The target is a cupin domain-containing protein from Roseibium.

Target sequence: MKLSDLLVDPAKLGSFSPPRHAKTLNHRLWPRHENPSDIEVIHGFLGHGGGADPHFHAVSDQMVYMLSGELKIFGIEDSVVMHPGQFIFIPKGLEHRVEVVSHAGANIIVMYMPRLSEADILPAKNLQAAEF

Starting antibody Fv, with each chain numbered sequentially (H: marks heavy-chain residues, L: light-chain residues, and target residues have no prefix): VH: EVKLVESGEGLVKPGGSLKLSCAASGFTFSEYIMSWVRQTPEKRLDWVAYIYASNSATYYADTVKGRFTISRDNARNTLYLQMSSLKSEDTAMYYCTRIGVLNNAFTMDVWGTGTTVTVSS VL: DIVMTQSQKFMSTSVGDRVSVTCKASQNVGRQFAWYQQKSGQSPKVVIYSISSRHSGVPDRFTGSGSGTDFTLTISNVQSEDLAEYFCHQTDSFPWTFGGGTKLEIK

The predicted pose of the binder on its target:
């Protein structure tokens, strides 16, 4: 098996935008179409003014690694701003919402274990949307 | 003991309306995602709608979006499907389904007995 | 939309034989895959979920296998009560979609 067959270039992939997200452009890096896997790896770009509505996942755990820009992630009890090189584990059941802080947008790696079903993007019961 | 029983069958003209109900028993209804699935006369199964454990999230097949509304009354353990602007292609057996998360998969683990909707002029 | 294709609409077999029903998804559906059985005059019921997990009460002669796009339901030592239509289904992406069904006949 050649390494060149295993290398993935996001620029050559189709993109998608998940439900309950605004100004997002995602590329699934892993698994590839034919490969079985219990983990999903996504490159995500979130434009300025974009983010994710308050939600949680009942099945999948989520991890986020910050590549560039800044994201603010809100929970019930507090919020954090992620900077490049930082990592967060968001366990299933934990309500969160996301805002892009940086004007140039944000690039992240998102991982789900197992692969995220669209049915698993569930509306938060307690966490409120931003007030404006 | 887990049971789902649909009601509200009818013969309706095109453009008409009909409301289906699904009575749930034997489980804690308010903890479960619910769905409607229909089976056409050709025996094809078509997913119709999804509702979260509350009324706060719903999703619809494109063929019914804007015409059908899924809702639930957790105090009465009842799921609903309000159908309007009915078309002949809506003729089917309608099943209420419970969605369990089994080994990390969303699964229709309980099906109702079905109720028939016929749309003809 | 994810298209679930069951290329064999009808299959004939004999009691004691081994039969395989196949289903192909047009894109990766992860573990969000199940097999449903429908006997004449009855509602569908789940027999295999999460690709390979057997639902309660389903005989161990039913096995599910596959990957993110190619799935197989295998029935070994087929019995007369296995006469049914079998549907595959994905719950990875909306709209949720079923295969067209495979009707199994027992000679």
């Amino acid at each position: 098996m050649k390494l060149s067959d295993l290398l993935v270039d996001p620029a050559k992939l189709g993109s998608f935008s998940p439900p309950r997200h605004a100004k997002t452009l995602n590329h699934r890096l892993w698994p590839r179409h034919e490969n079985p896997s219990d983990i999903e790896v996504i490159h995500g770009f979130l434009g300025h003014g974009g983010g994710a509505d308050p939600h949680f996942h009942a099945v999948s755990d989520q991890m986020v690694y910050m590549l560039s820009g800044e994201l603010k992630i809100f929970g019930i009890e507090d919020s954090v701003v992620m900077h490049p090189g930082q990592f967060i584990f968001i366990p299933k059941g934990l309500e969160h919402r996301v805002e892009v802080v940086s004007h140039a947008g944000a690039n992240i790696i998102v991982m789900y274990m197992p692969r995220l079903s669209e049915a698993d993007i569930l509306p938060a019961k307690n966490l409120q949307a931003a007030e404006f | 003991e887990v049971k789902l029983v649909e009601s509200g069958e009818g013969l309706v003209k095109p453009g008409g309306s009909l409301k289906l109900s699904c009575a749930a028993s034997g489980f804690t209804f308010s903890e479960y995602i619910m769905s409607w699935v229909r089976q056409t006369p050709e025996k094809r199964l078509d997913w119709v709608a999804y509702i979260y454990a509350s009324n706060s999230a719903t999703y619809y097949a494109d063929t019914v979006k804007g015409r059908f509304t899924i809702s639930r009354d957790n105090a009465r353990n009842t799921l609903y499907l309000q159908m309007s602007s009915l078309k002949s292609e809506d003729t089917a057996m309608y099943y209420c389904t419970r969605i369990g998360v089994l080994n990390n998969a969303f699964t229709m683990d309980v099906w109702g007995t079905g109720t028939t909707v016929t749309v003809s002029s | 939309d994810i298209v679930m294709t069951q290329s064999q609409k009808f299959m004939s077999t004999s009691v004691g034989d081994r039969v395989s029903v196949t289903c192909k998804a047009s894109q990766n559906v992860g573990r969000q895959f199940a097999w449903y059985q429908q006997k004449s005059g009855q509602s569908p019921k789940v027999v295999i979920y999460s690709i390979s997990s057997r639902h309660s009460g389903v005989p161990d002669r039913f096995t599910g296998s596959g990957s993110g796009t190619d799935f197989t339901l295998t029935i070994s030592n087929v019995q007369s009560e296995d006469l049914a239509e079998y549907f595959c289904h994905q719950t990875d992406s909306f709209p949720w979609t079923f295969g067209g069904g495979t009707k199994l006949e027992i000679k």

All structures and effects on binding here are computed from a model's assessment of the interface, and none is measured.

What does H:Y52→W + L:N28→Y + L:G30→W + L:R31→N do to the starting design?

The variant is predicted to bind far more weakly, and the model cannot place it reliably on the target. In the starting design, H:Y52 in CDR-H2 rests against F56, L122 and P123. In CDR-L1, L:N28 hydrogen-bonds to the N35 backbone and, through its own backbone, to R115. L:G30 grazes R115, and L:R31 forms a salt bridge with D38. Three larger rings may crowd the interface while the asparagine gives up a charge pair, but this trial cannot separate those effects. The starting design remains the reference, the best so far, on which each new trial is built.

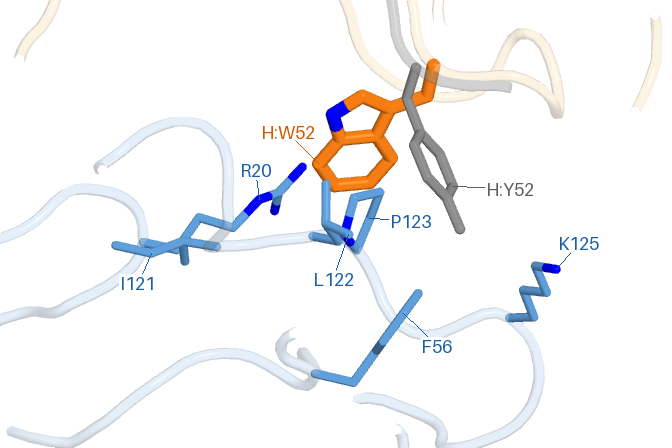
H:Y52→W near F56, L122 and P123, with the old side chain gray, the new one orange and target residues blue. Dashes in these pictures mark polar contacts in a single prediction; the text goes by what most predictions agree on, which may be fewer bonds.

How does H:A57→V + H:Y59→E + L:R31→Y fare?

Predicted binding is much weaker, with no dependable pose. In the reference, the small H:A57 lies against P123, and its CDR-H2 neighbor H:Y59 brushes P19, R20 and I121. Valine needs more room than alanine, glutamate replaces a ring with a negative charge, and tyrosine cannot form the salt bridge to D38. Any of these could contribute, and none is kept.

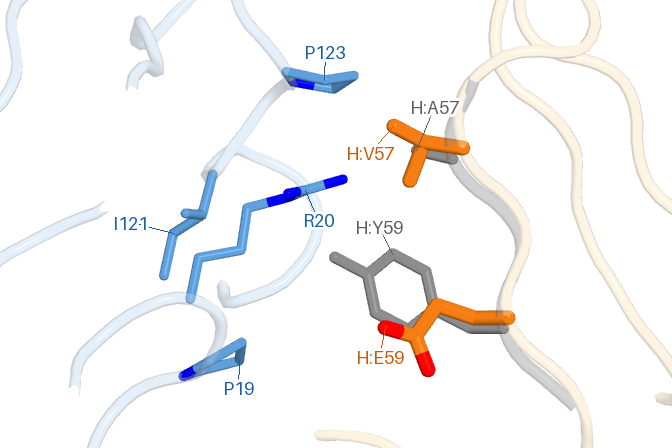
H:A57→V and H:Y59→E beside P19, R20, I121 and P123.

What happens with H:F106→L + L:N28→I + L:D92→E + L:F94→K?

This combination is predicted to bind far more weakly and has no trustworthy placement. Three of the mutations fall on residues that hold the target loop from R115 to D120. H:F106 in CDR-H3 covers S117, A119 and D120, along with V59. In CDR-L3, L:D92 pairs with R115 and makes backbone hydrogen bonds to S117 and E118, while L:F94 lies against E118 and A119 and bonds to E118 through its backbone. Losing two rings, lengthening the acid and removing the amide of L:N28 plausibly disturbs this close fit. The reference stands.

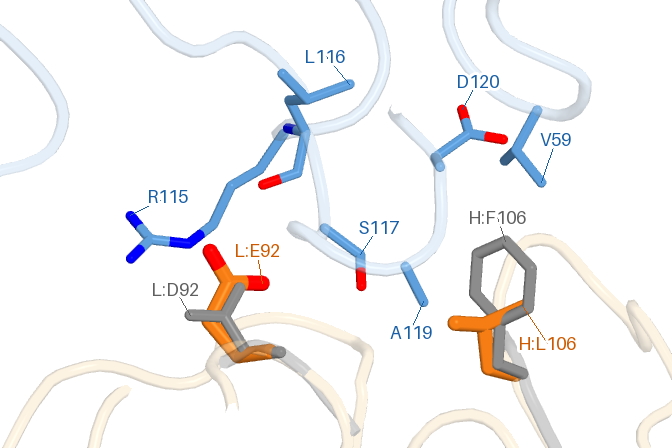
H:F106→L and L:D92→E around V59, R115, S117, A119 and D120.

What is the effect of H:Y52→F + H:F106→S + L:D92→S?

Again the prediction is for much weaker binding, and the pose is too uncertain to read. Serine offers little of the surface that H:F106 spreads over V59 and the loop around A119, and at L:92 it has no charge to pair with R115. Phenylalanine keeps the ring of H:Y52 but drops its hydroxyl. The individual costs are unknown, and all three mutations are discarded.

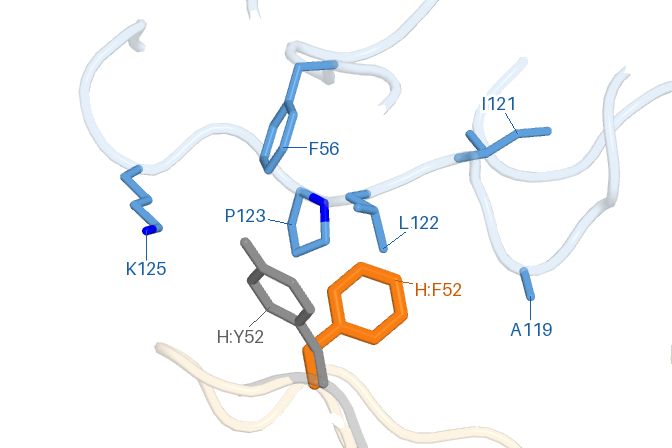
H:Y52→F with F56, A119, I121, L122 and P123.

Where does H:Y50→F + L:Q27→M + L:R31→Y + L:W96→F lead?

It is predicted to bind more tightly, and it becomes the reference. H:F50 in CDR-H2 still rests on A119 but lacks the tyrosine's hydrogen bond to that residue's backbone. H:Y52 now bonds to the backbone of both A119 and I121, so it may be taking over that role. The smaller ring of L:F96 in CDR-L3 keeps contact with A119.

In CDR-L1, L:Y31 trades the D38 salt bridge for a hydrogen bond and packing against the same residue. L:M27 lightly touches R32 as well as H33, and L:N28 gains contact with R32, while H:A57 leaves P123. No single mutation can take the credit. Still, L:R31→Y also appears in the second trial, so it is evidently tolerated in some company.

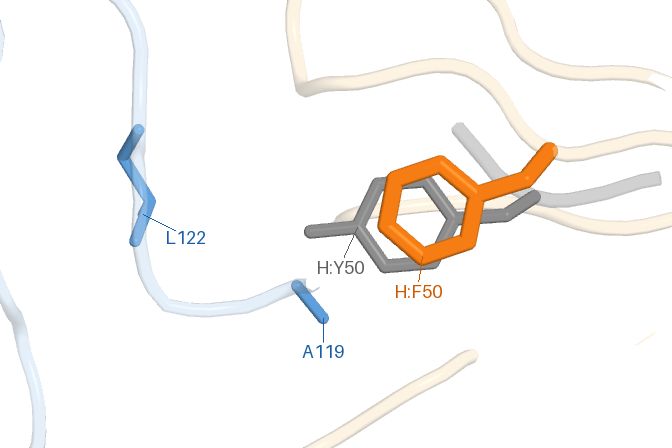
H:Y50→F next to A119 and L122.

How does the new reference respond to H:Y52→K + H:N104→M + L:N28→Q?

The model predicts far weaker binding and finds no convincing pose. Lysine is flexible and charged, probably a poor substitute for a tyrosine that packs on L122 and P123 while bonding to the target backbone. Methionine changes the shape and polarity of H:N104, which touches V59 from CDR-H3. Glutamine keeps the amide of L:N28 but adds a carbon, which could misalign its bond to N35. These remain possibilities, and the reference is unchanged.

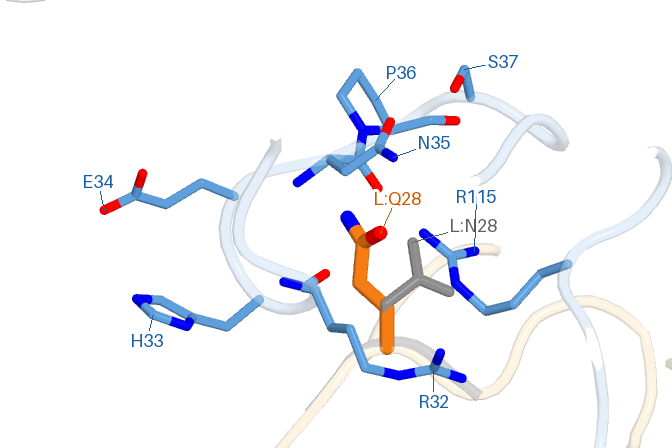
L:N28→Q among R32, N35, P36, S37 and R115.

What does H:A53→W do on its own?

The design is predicted to bind more tightly. The alanine in CDR-H2 has no consistent contact with the target, whereas tryptophan reaches F56, L122, P123 and K125 and hydrogen-bonds to the P123 backbone. Its broad ring suits this largely nonpolar patch, and its ring NH can donate to a backbone carbonyl. That added contact apparently outweighs the loss of the bond from H:Y52 to I121 and of the packing between L:N28 and R32. H:W53 joins the reference.

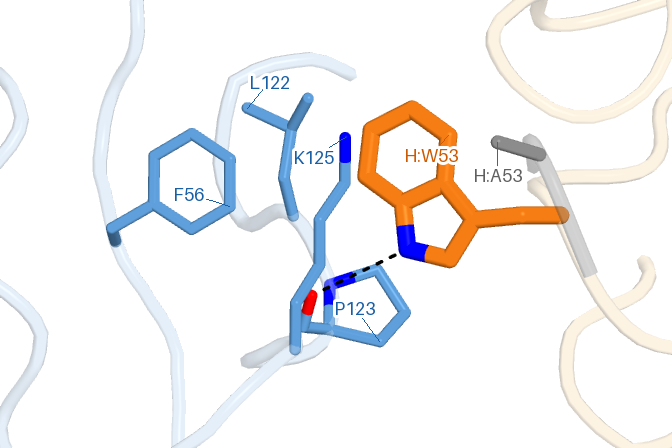
H:A53→W with F56, L122, P123 and K125.

What follows from H:Y59→P?

Predicted binding is about the same. The tyrosine now rests on P19, and proline gives up that contact. Elsewhere, H:Y52 gains packing on R20 and L:N28 gains a hydrogen bond to the S37 backbone. Either the P19 contact is worth little or these gains offset it. The reference keeps H:Y59.

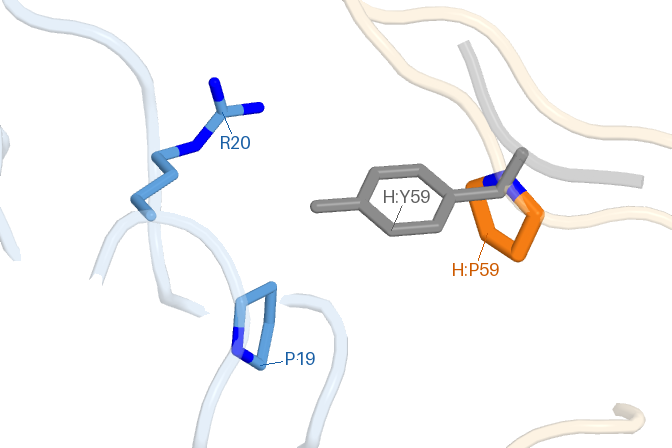
H:Y59→P near P19 and R20.

And what about H:F50→N?

The predicted strength of binding is essentially unchanged. Phenylalanine touches A119, while the smaller, polar asparagine makes no lasting contact. A ring at this position therefore seems dispensable here, perhaps because H:Y52 and H:F106 also engage A119. The mutation is not carried forward.

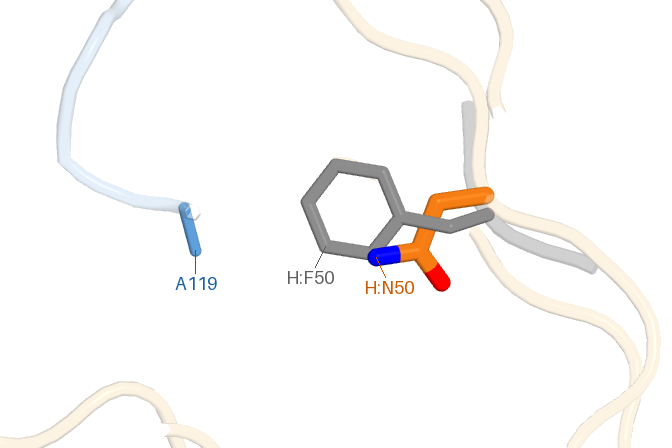
H:F50→N beside A119.

What comes of H:W53→T + L:Q32→E + L:T91→S + L:F94→E?

The variant is predicted to bind much more weakly, and its position on the target is unresolved. Threonine is too short to span the patch covered by H:W53. L:Q32 in CDR-L1 packs against S117, and L:T91 in CDR-L3 bonds to it through the backbone, an interaction serine could in principle keep. The two glutamates add negative charge near an acidic loop, with L:E94 replacing a ring that lies directly on E118. Repulsion and lost packing are both plausible causes. The reference stays.

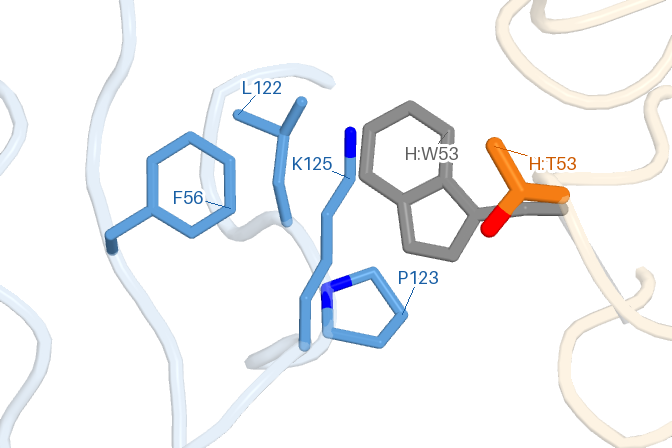
H:W53→T with F56, L122, P123 and K125.

How does H:Y52→F + L:D92→Y + L:F96→N turn out?

Far weaker binding is predicted, without a reliable pose. Phenylalanine cannot make the hydrogen bond from H:Y52 to the A119 backbone, and a bulky, neutral tyrosine cannot replace the salt bridge from L:D92 to R115. L:F96 only skims A119 in the reference, though its ring may also help the two antibody chains pack together. The trial does not show which loss matters most, and nothing is retained.

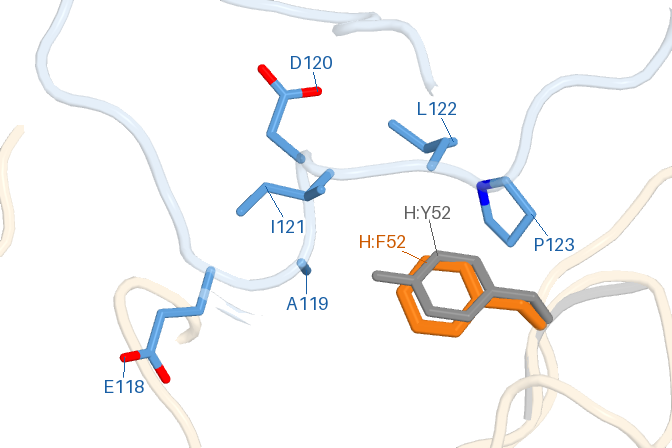
H:Y52→F along the target stretch from E118 to P123.

What does L:M27→Q change?

Binding is predicted to stay about level. This mutation restores the starting residue in CDR-L1, and neither methionine nor glutamine holds a steady contact in this comparison. That suggests the methionine contributes little by itself at this stage. The reference keeps L:M27.

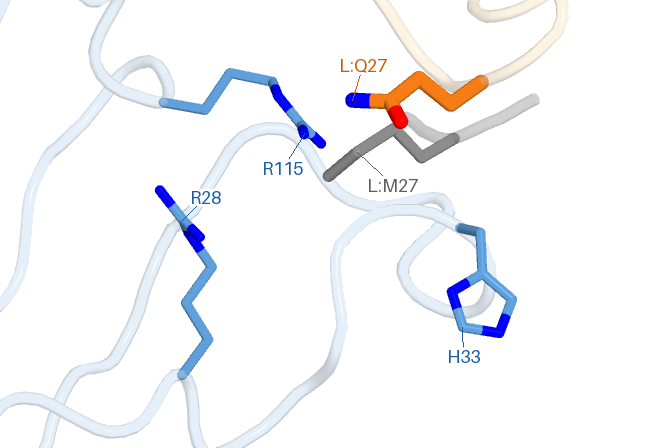
L:M27→Q in the vicinity of R28, H33 and R115.

What results from H:F50→Y + H:S54→D + H:Y59→P?

This design is predicted to bind more tightly, and all three mutations enter the reference. In CDR-H2, H:S54 has no regular target contact, but the aspartate forms a salt bridge with R20 and packs on P123. H:S56 also gains a hydrogen bond to R20. H:Y50 rests on A119 without recovering its original hydrogen bond, and H:P59 again gives up P19.

In CDR-H3, H:V101 now touches A58 and H:N104 bonds to K92. The light chain loses the backbone bond from L:D92 to S117 and the contact between L:F94 and A119. Since H:Y59→P alone makes little difference, the new charge pair is an attractive explanation, but H:S54→D is not tested separately.

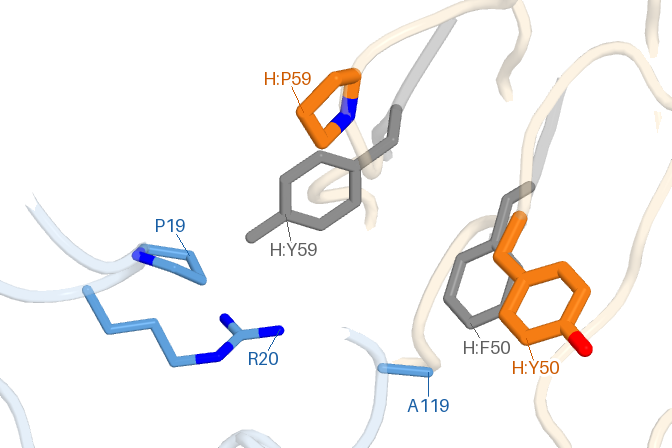
H:F50→Y and H:Y59→P with P19, R20 and A119.

What happens under H:Y52→F + H:D54→G + H:M108→I + L:D92→Y?

The prediction is much weaker binding, with no pose that can be trusted. Two acids disappear together: H:D54, which pairs with R20, and L:D92, which in this reference pairs with both R32 and R115. The H:Y52 hydroxyl goes too. H:M108 in CDR-H3 has no steady target contact, so any effect there is probably indirect. The blame cannot be divided, and the reference holds.

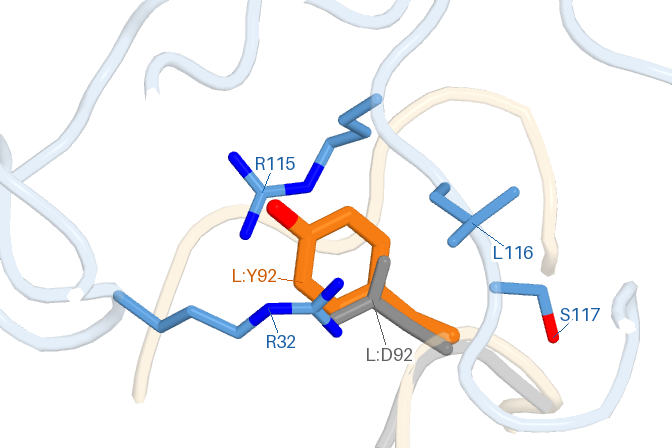
L:D92→Y near R32, R115, L116 and S117.

What does H:Y52→F do by itself?

It is predicted to bind far more weakly. The tyrosine packs on R20, L122 and P123 and hydrogen-bonds to the A119 backbone. With phenylalanine, the antibody shifts on the target and the ring lies against L25 instead. H:V101 loses A58, H:N104 loses its bond to K92, and L:N28 loses a bond to the P36 backbone.

Only a hydroxyl has been removed, which suggests that it anchors this pose. Its loss may also contribute in the earlier combinations containing H:Y52→F, although the starting design does not show the same hydrogen bond. The tyrosine stays.

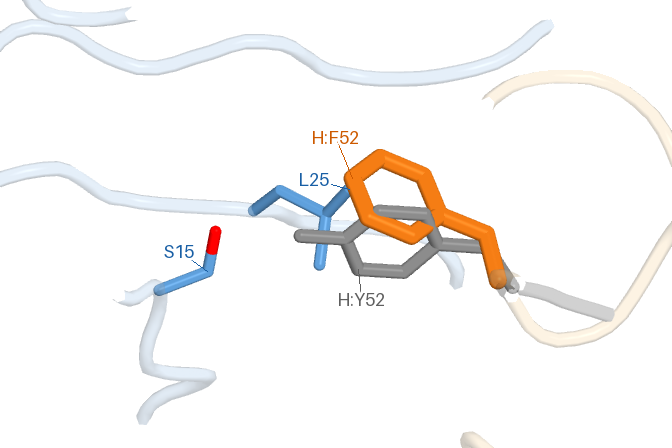
H:Y52→F with target residues S15 and L25.

Which design comes out best overall?

It is the reference from the thirteenth trial, which has a confidently modelled interface and is predicted to bind far more tightly than the starting design. It carries H:A53→W + H:S54→D + H:Y59→P + L:Q27→M + L:R31→Y + L:W96→F.

Its sequence is: VH: EVKLVESGEGLVKPGGSLKLSCAASGFTFSEYIMSWVRQTPEKRLDWVAYIYWDNSATPYADTVKGRFTISRDNARNTLYLQMSSLKSEDTAMYYCTRIGVLNNAFTMDVWGTGTTVTVSS VL: DIVMTQSQKFMSTSVGDRVSVTCKASMNVGYQFAWYQQKSGQSPKVVIYSISSRHSGVPDRFTGSGSGTDFTLTISNVQSEDLAEYFCHQTDSFPFTFGGGTKLEIK

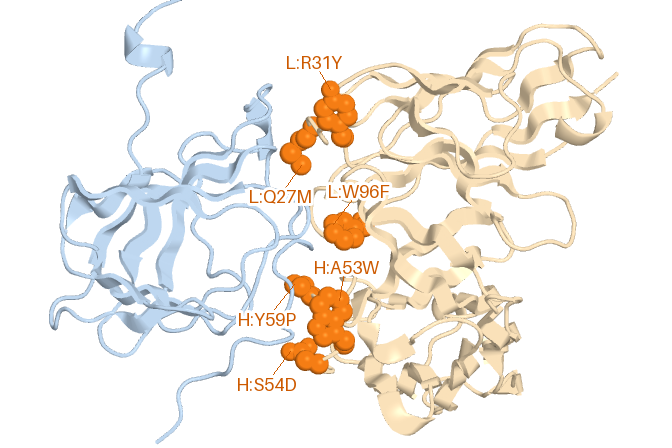
The final complex, with the target pale blue, the binder pale orange and the side chains that differ from the start shown as orange spheres.

What does this target want from a binder?

The predictions favor a close fit along the loop from R115 to K125. The clearest evidence is in CDR-H2: a tyrosine at H:52, with its hydroxyl available to the A119 backbone, and a tryptophan at H:53 covering F56, L122, P123 and K125.

With support only from contacts and combined mutations, they also favor acids facing the target's arginines, H:D54 at R20 and L:D92 at R32 and R115. The same holds for aromatic rings at H:106 and L:94 against the S117 to D120 stretch, and for a short amide at L:28 bonding to the backbone from N35 to S37. H:50, H:59 and L:27 appear more forgiving.

Above all, the predictions argue against removing the H:Y52 hydroxyl. More tentatively, they disfavor neutralizing the paired acids, replacing the main packing rings with small or charged side chains, and adding negative charge beside E118.